# Mutating a minibinder against a DUF2132 domain-containing protein

A tryptophan on a target helix is the landmark of this site, which also offers a phenylalanine, asparagines and several basic side chains. The target is a DUF2132 domain-containing protein from Enterobacterales, and the binder is a helical minibinder of 94 residues. All structures and binding outcomes here are computed, and none has been tested by experiment.

Target sequence: MANHSSEDPLHGVTLEALLNMLVARFGWEQLAKRININCFKSDPSIKSSLKFLRRTPWARKEVEDLYIASLKDDHSAKPEMPTDNPWNSRQRKS

Starting binder: PSDAERARRLARRFGRLLRRVDREARRRGTDRPSLADVQELLNIMVDLIVALDDVAPPASVDALAAVFSEVHRNRERAEIRPFKRFYRRLRAIL

Here is the predicted structure of the unmutated complex.
Amino acid sequence: MANHSSEDPLHGVTLEALLNMLVARFGWEQLAKRININCFKSDPSIKSSLKFLRRTPWARKEVEDLYIASLKDDHSAKPEMPTDNPWNSRQRKS
Amino acid sequence: PSDAERARRLARRFGRLLRRVDREARRRGTDRPSLADVQELLNIMVDLIVALDDVAPPASVDALAAVFSEVHRNRERAEIRPFKRFYRRLRAIL
């Protein structure tokens, strides 16, 4: 169903933006539980996490897969973020 | 402290822990540390990769990340030898 290049849920989404969304949605603690990697546990930051993820393709894929899964779980027609919010929200039904 | 100084401190911590873990495993008649010890070593390896990102040649950091990824994938059955390999490569950078 969503197996198109232009329909790729990661299209146009930088790793940094994706990670910011995950941290905003789950927090570092929940993120660390789902992906058991120290960069999310010990003094976590977007910057340090990006440094690690750039060098570990399997870990990057786990983060990307979590993002995609989170889009599928967001199946309601809930209101988007407030207007003029720079956060790149996506209305994904999974 | 600079990223290089931080990396050296982490390397000393890793070396001390590795020697203790190796000694304890030999005392138990095994080449496999406990899962708790494996996880502690893996945590320091992540911190080292992050600290060295801007300090060491990219290929050298990639080589360290490759060893980390190998051990992480097999962490429940990890042996001492890959950690020693990581440490030797780390010392060659520092």
């Amino acid at each position: 169903m969503a197996n198109h290049s232009s329909e790729d849920p990661l299209h146009g989404v930088t790793l940094e933006a994706l990670l910011n969304m995950l941290v905003a949605r789950f927090g570092w603690e929940q993120l660390a539980k789902r992906i058991n990697i120290n960069c999310f546990k010990s003094d976590p930051s977007i910057k340090s996490s990006l440094k690690f993820l750039r060098r570990t393709p399997w870990a990057r894929k786990e983060v990307e897969d979590l993002y995609i899964a989170s889009l599928k779980d967001d199946h309601s027609a809930k209101p988007e973020m407030p207007t003029d919010n720079p956060w790149n929200s996506r209305q994904r039904k999974s | 402290p600079s990223d290089a100084e931080r990396a050296r401190r982490l390397a000393r911590r890793f070396g001390r822990l590795l020697r203790r873990v190796d000694r304890e495993a030999r005392r138990r008649g095994t080449d496999r540390p406990s899962l708790a010890d494996v996880q502690e070593l893996l945590n320091i390896m992540v911190d080292l990769i992050v600290a060295l990102d801007d300090v060491a040649p990219p290929a050298s950091v990639d080589a360290l990340a490759a060893v980390f990824s190998e051990v992480h994938r097999n962490r429940e059955r990890a042996e001492i030898r890959p950690f020693k390999r990581f440490y030797r490569r780390l010392r060659a950078i520092l």

The binder meets the target through helices 2 and 3. Every mutation is in the binder, and each mutant is compared with the baseline, the best design so far.

## D47->E and V50->R

The predicted affinity of the D47->E, V50->R mutant comes out far behind the baseline. On helix 2, D47 hydrogen-bonds to target N38 and V50 rests against target S48. Both replacements are longer and may crowd the interface, but the mutant has no reliable pose to confirm this.

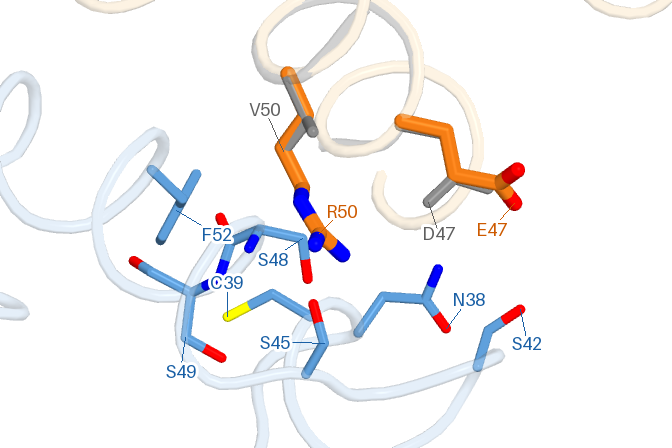
D47->E and V50->R laid onto the baseline pose near target N38, S48 and F52, with old side chains gray, new ones orange and target residues blue. Dashes in these pictures mark polar contacts in a single prediction; some don't hold up in repeat predictions, and the text doesn't count them.

## V50->T and D53->E

With V50->T and D53->E, predicted binding deteriorates sharply. Binder D53, also on helix 2, lies against target K51 and forms a salt bridge with target R55. Glutamate lengthens that side chain, while threonine makes position 50 more polar. No dependable complex emerges, and either change could be responsible.

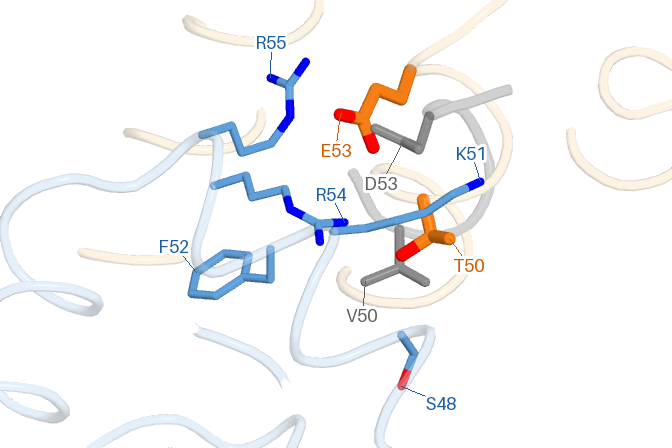
V50->T and D53->E beside target S48, K51, F52, R54 and R55.

## P58->S

Upon P58->S, the complex is predicted to form more readily. This helix 3 proline hydrogen-bonds to target R55 through its backbone. Serine keeps that bond and adds one from its hydroxyl, which probably explains the gain. This mutant becomes the baseline.

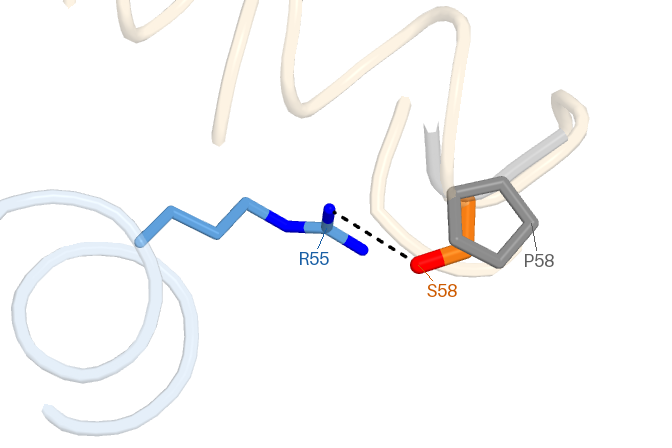
P58->S next to target R55.

## V50->W and D53->E

Under V50->W and D53->E, modeled binding is far worse. The baseline residues touch target S48, K51 and R55, whereas the mutant cannot be placed with confidence. An indole may be too large for the valine's space, although its effect cannot be separated from that of the longer acid.

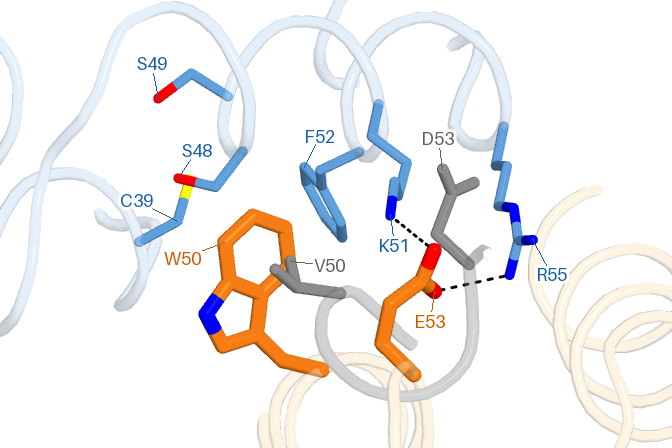
V50->W and D53->E near target S48, K51, F52 and R55.

## R89->L

With R89->L, the computed interface is likely about as good as the baseline's. Neither arginine nor leucine makes a lasting target contact from this helix 4 position, which fits the neutral result. R89 stays.

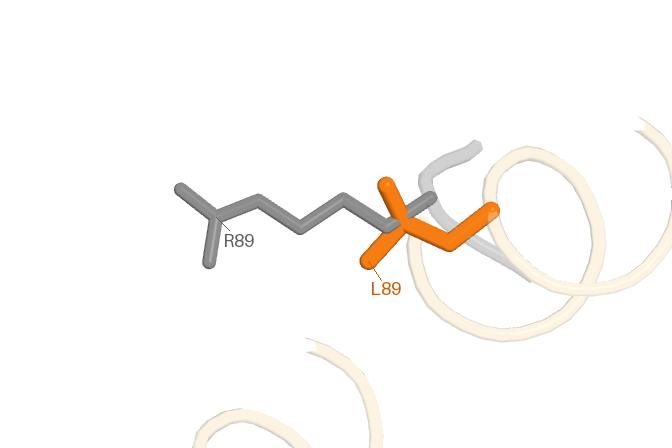
R89->L, with no target residue close enough to draw.

## I49->W and H72->I

Together, I49->W and H72->I make predicted binding much weaker. I49 on helix 2 leans on target F52, and H72 on helix 3 on target W58. The mutant has no trustworthy pose. Extra bulk at 49 or loss of the ring at 72 could each spoil the fit against these aromatics.

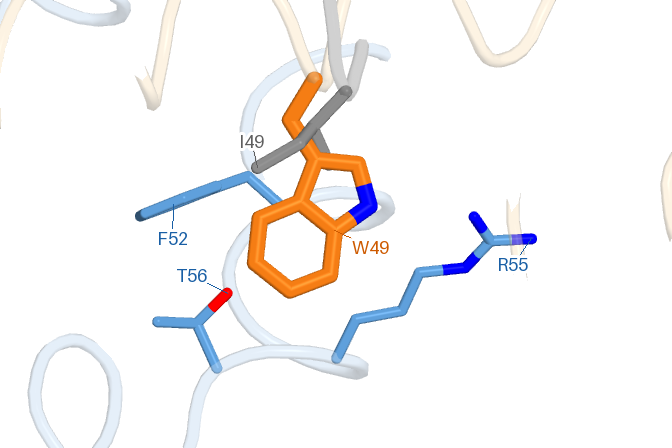
I49->W beside target F52, R55 and T56.

## V46->R and S58->Q

The V46->R, S58->Q mutant falls behind the baseline in predicted affinity. V46 on helix 2 nestles against target N38, C39 and F52, and arginine keeps only the last two. Glutamine at binder position 58 loses the hydrogen bonds to target R55 and merely grazes it and neighboring R54. Either loss could contribute.

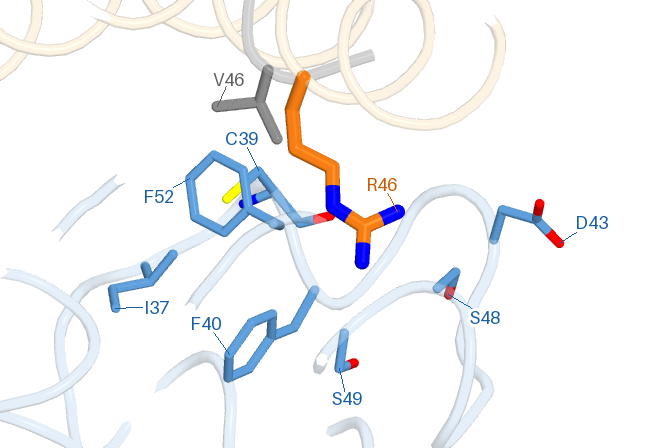
V46->R among target residues including I37, C39 and F52.

## V46->F and D54->Q

With V46->F and D54->Q, computed binding deteriorates greatly, and no convincing pose is found. Phenylalanine may overfill the valine's space by target N38, C39 and F52. Glutamine also removes the charge that lets D54, on helix 2, form a salt bridge with target K51.

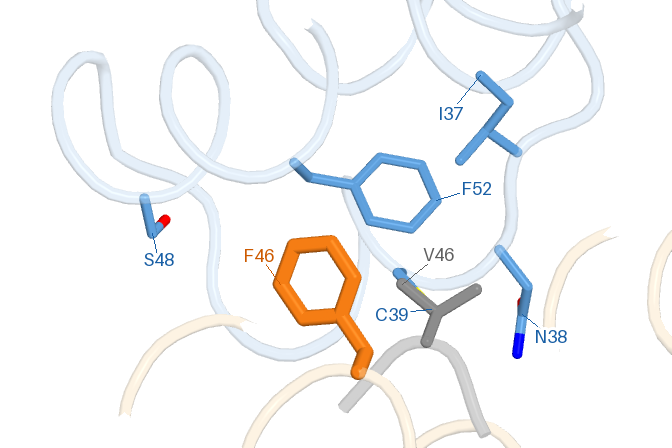
V46->F near target I37, N38, C39, S48 and F52.

## F68->Y and R75->G

Upon F68->Y and R75->G, the complex is expected to form more readily. F68 on helix 3 sits against target F52 and W58. Tyrosine preserves this packing and also reaches target N38, hydrogen-bonding to both its backbone and its side chain.

Loop position 75 has no stable target contact before or after. The new hydroxyl is thus a plausible explanation, but neither mutation is tested alone. Both enter the baseline.

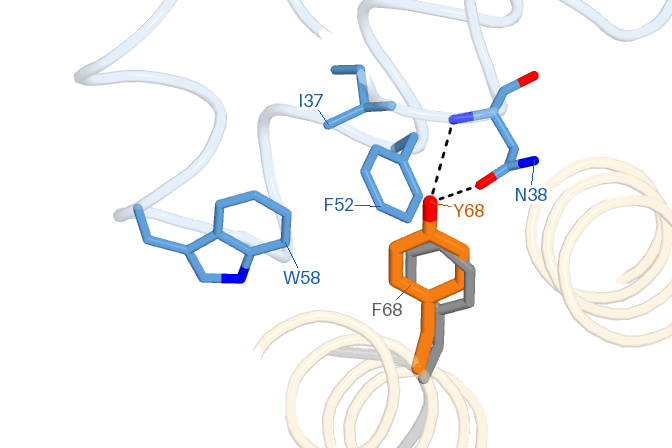
F68->Y with target I37, N38, F52 and W58, the old binder laid onto the new pose.

## L35->F

Under L35->F, predicted binding is essentially unaffected. Although position 35 is on helix 2, neither side chain engages the target consistently, so the ring appears to add little. The baseline keeps leucine.

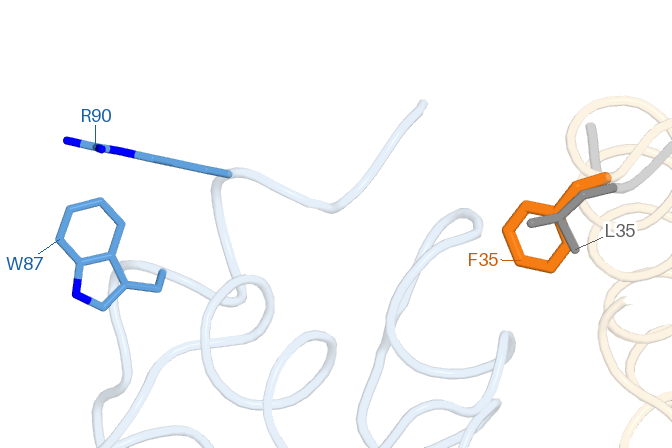
L35->F with target W87 and R90.

## D53->E

With D53->E alone, the modeled interface is likely far worse than the baseline's. Here D53 rests on target K51 and forms salt bridges with target R54 and R55. Glutamate retains the K51 and R55 contacts but loses R54.

Since the charge is unchanged, the extra methylene probably places the carboxylate less well. This mutation may also have hurt the earlier double mutants that contain it.

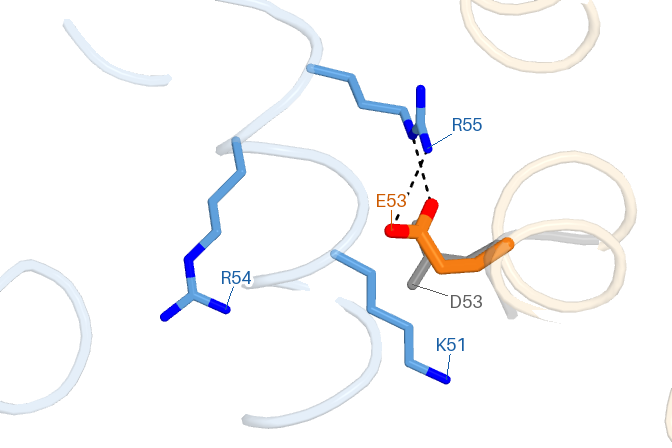
D53->E beside target K51, R54 and R55.

## S69->T

S69->T makes predicted binding stronger. At this helix 3 position, both residues hydrogen-bond to target W58 and lie against it, so the contacts do not explain the gain. Threonine's methyl group might tighten the fit or steady the hydroxyl. T69 joins the baseline.

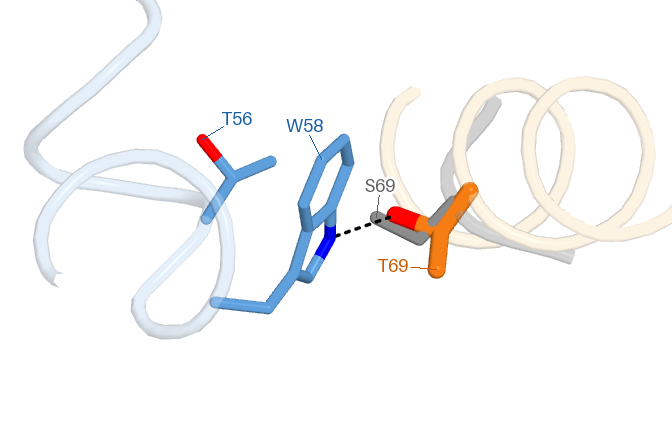
S69->T next to target T56 and W58.

## V50->L

The expected affinity of the V50->L mutant comes out far behind the baseline. Valine touches target S48, while leucine also reaches target K51 and F52. Elsewhere, binder L35, V38 and L42 pick up contacts with target W87.

These additions do not account for the loss, though the larger side chain may shift how helix 2 sits. More contacts need not mean a better design.

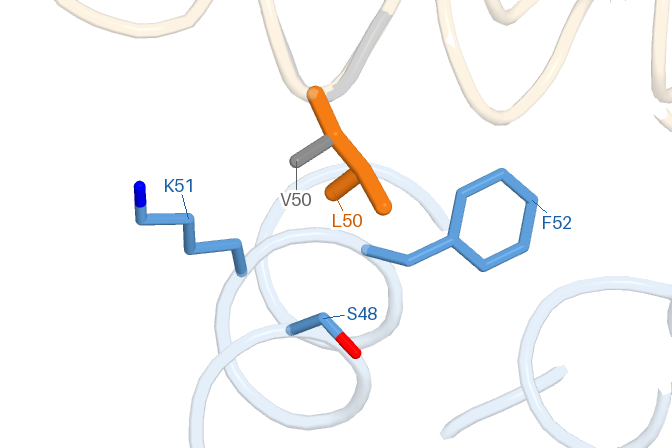
V50->L with target S48, K51 and F52, the old binder laid onto the new pose.

## S58->P and T69->S

With S58->P and T69->S, which restore the starting residues at both positions, predicted binding deteriorates steeply. Proline keeps only the backbone bond to target R55, while serine has the same contacts with target W58 as threonine. The result agrees with the separate gains from P58->S and S69->T.

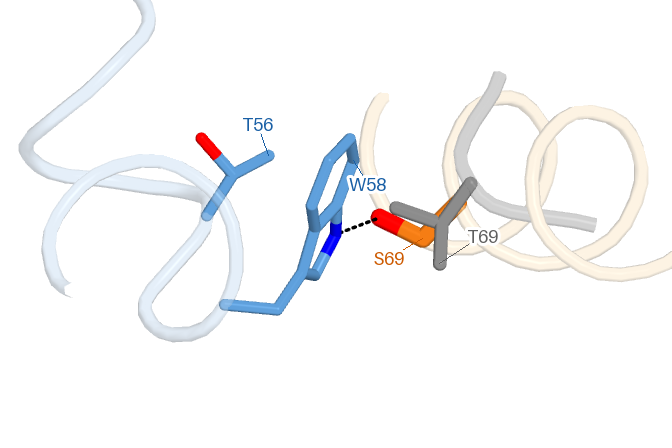
T69->S next to target T56 and W58.

## N43->Y

Upon N43->Y, the complex is predicted to form far less readily. In the current baseline, N43 on helix 2 hydrogen-bonds to target N38 and touches target S42. Tyrosine lies against target N38, K41 and S42 without that bond.

Binder Q39 also loses its hydrogen bonds to target N38 and K41, and binder Y68 its packing against N38. The ring seems to disrupt a polar network.

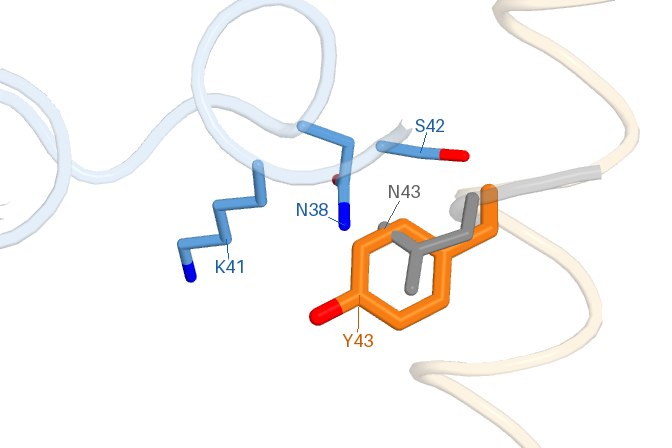
N43->Y beside target N38, K41 and S42.

## V46->L

Under V46->L, computed binding is far worse. Leucine meets target N38, C39 and F52 just as valine does. However, binder Q39 loses its hydrogen bonds to target N38 and K41, and binder N43 no longer touches target S42. The added bulk may push this stretch of helix 2 out of position.

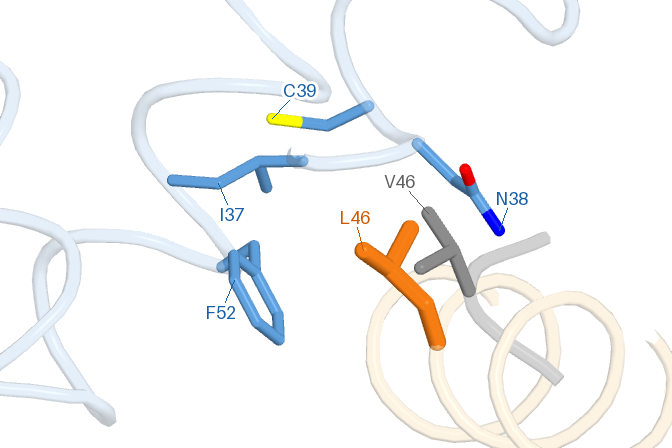
V46->L among target I37, N38, C39 and F52.

## N43->D

With N43->D, the predicted interface is likely much poorer than the baseline's. Aspartate keeps a hydrogen bond to target N38 but loses contact with target S42. Its size is close to asparagine's, so the cost may come from the added charge or the missing amide donor.

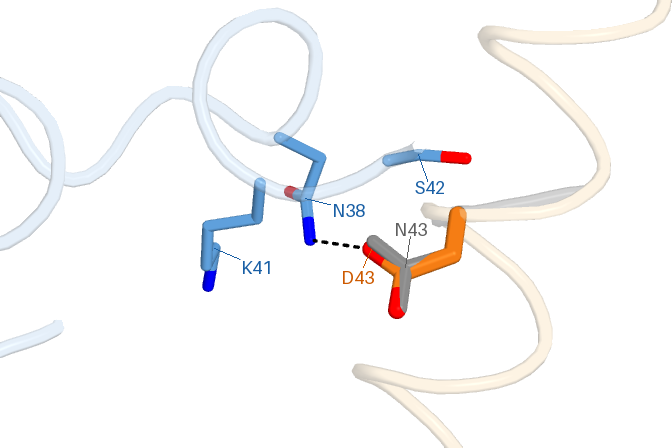
N43->D with target N38, K41 and S42, the old binder laid onto the new pose.

## D53->W

D53->W makes modeled binding far weaker. Aspartate contacts target K51 and pairs with target R55, whereas the mutant yields no reliable pose. Tryptophan cannot form the salt bridge, and this result, taken with D53->E, suggests that the position needs a short acid.

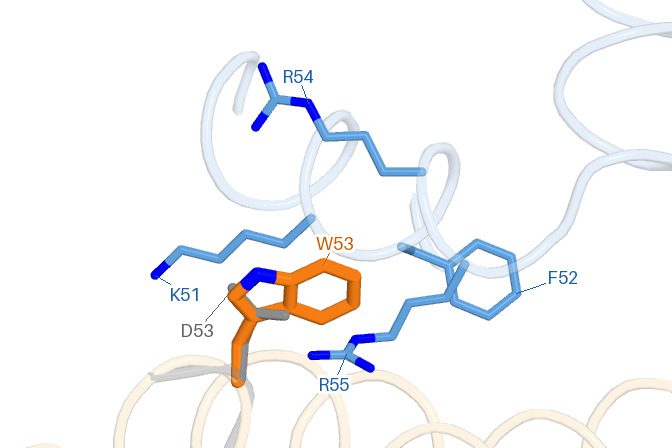
D53->W laid onto the baseline pose near target K51, F52, R54 and R55.

## The final design

The best design overall is the baseline established by S69->T. It carries P58->S, F68->Y, S69->T and R75->G. Its interface is modeled with confidence, and its predicted binding is far better than that of the starting binder.

Final binder: PSDAERARRLARRFGRLLRRVDREARRRGTDRPSLADVQELLNIMVDLIVALDDVAPSASVDALAAVYTEVHRNGERAEIRPFKRFYRRLRAIL

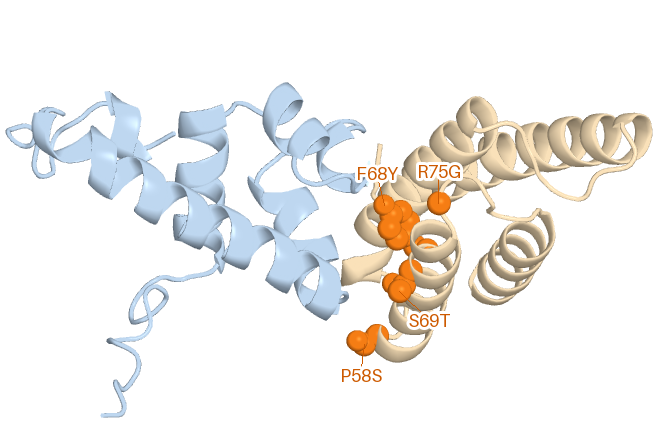
The whole final complex, with the target pale blue, the binder pale orange and side chains that differ from the start as orange spheres.

## What this target wants from a binder

On helix 3, the predictions favor hydroxyl-bearing side chains that preserve existing contacts: serine at 58 for target R55, threonine at 69 for target W58, and tyrosine at 68 across target N38, F52 and W58. The tyrosine's benefit is inferred, since it arrives with R75->G. Binder H72 also rests on W58 and hydrogen-bonds to the backbone of target N36.

On helix 2, the predictions favor compact valines at 46 and 50, a neutral asparagine at 43 and a short aspartate at 53. Around them, binder Q39 hydrogen-bonds to target N38 and K41, binder D47 bonds to target S42, and binder I49 lies on target F52. Further salt bridges join binder D54 to target K51 and, from helix 3, binder D62 to target R55.

The main thing to avoid is extra bulk in the middle of helix 2. Every mutant that enlarges position 43, 46, 50 or 53 is predicted to bind worse, even with a change as conservative as valine to leucine or aspartate to glutamate. A negative charge at 43 is also disfavored.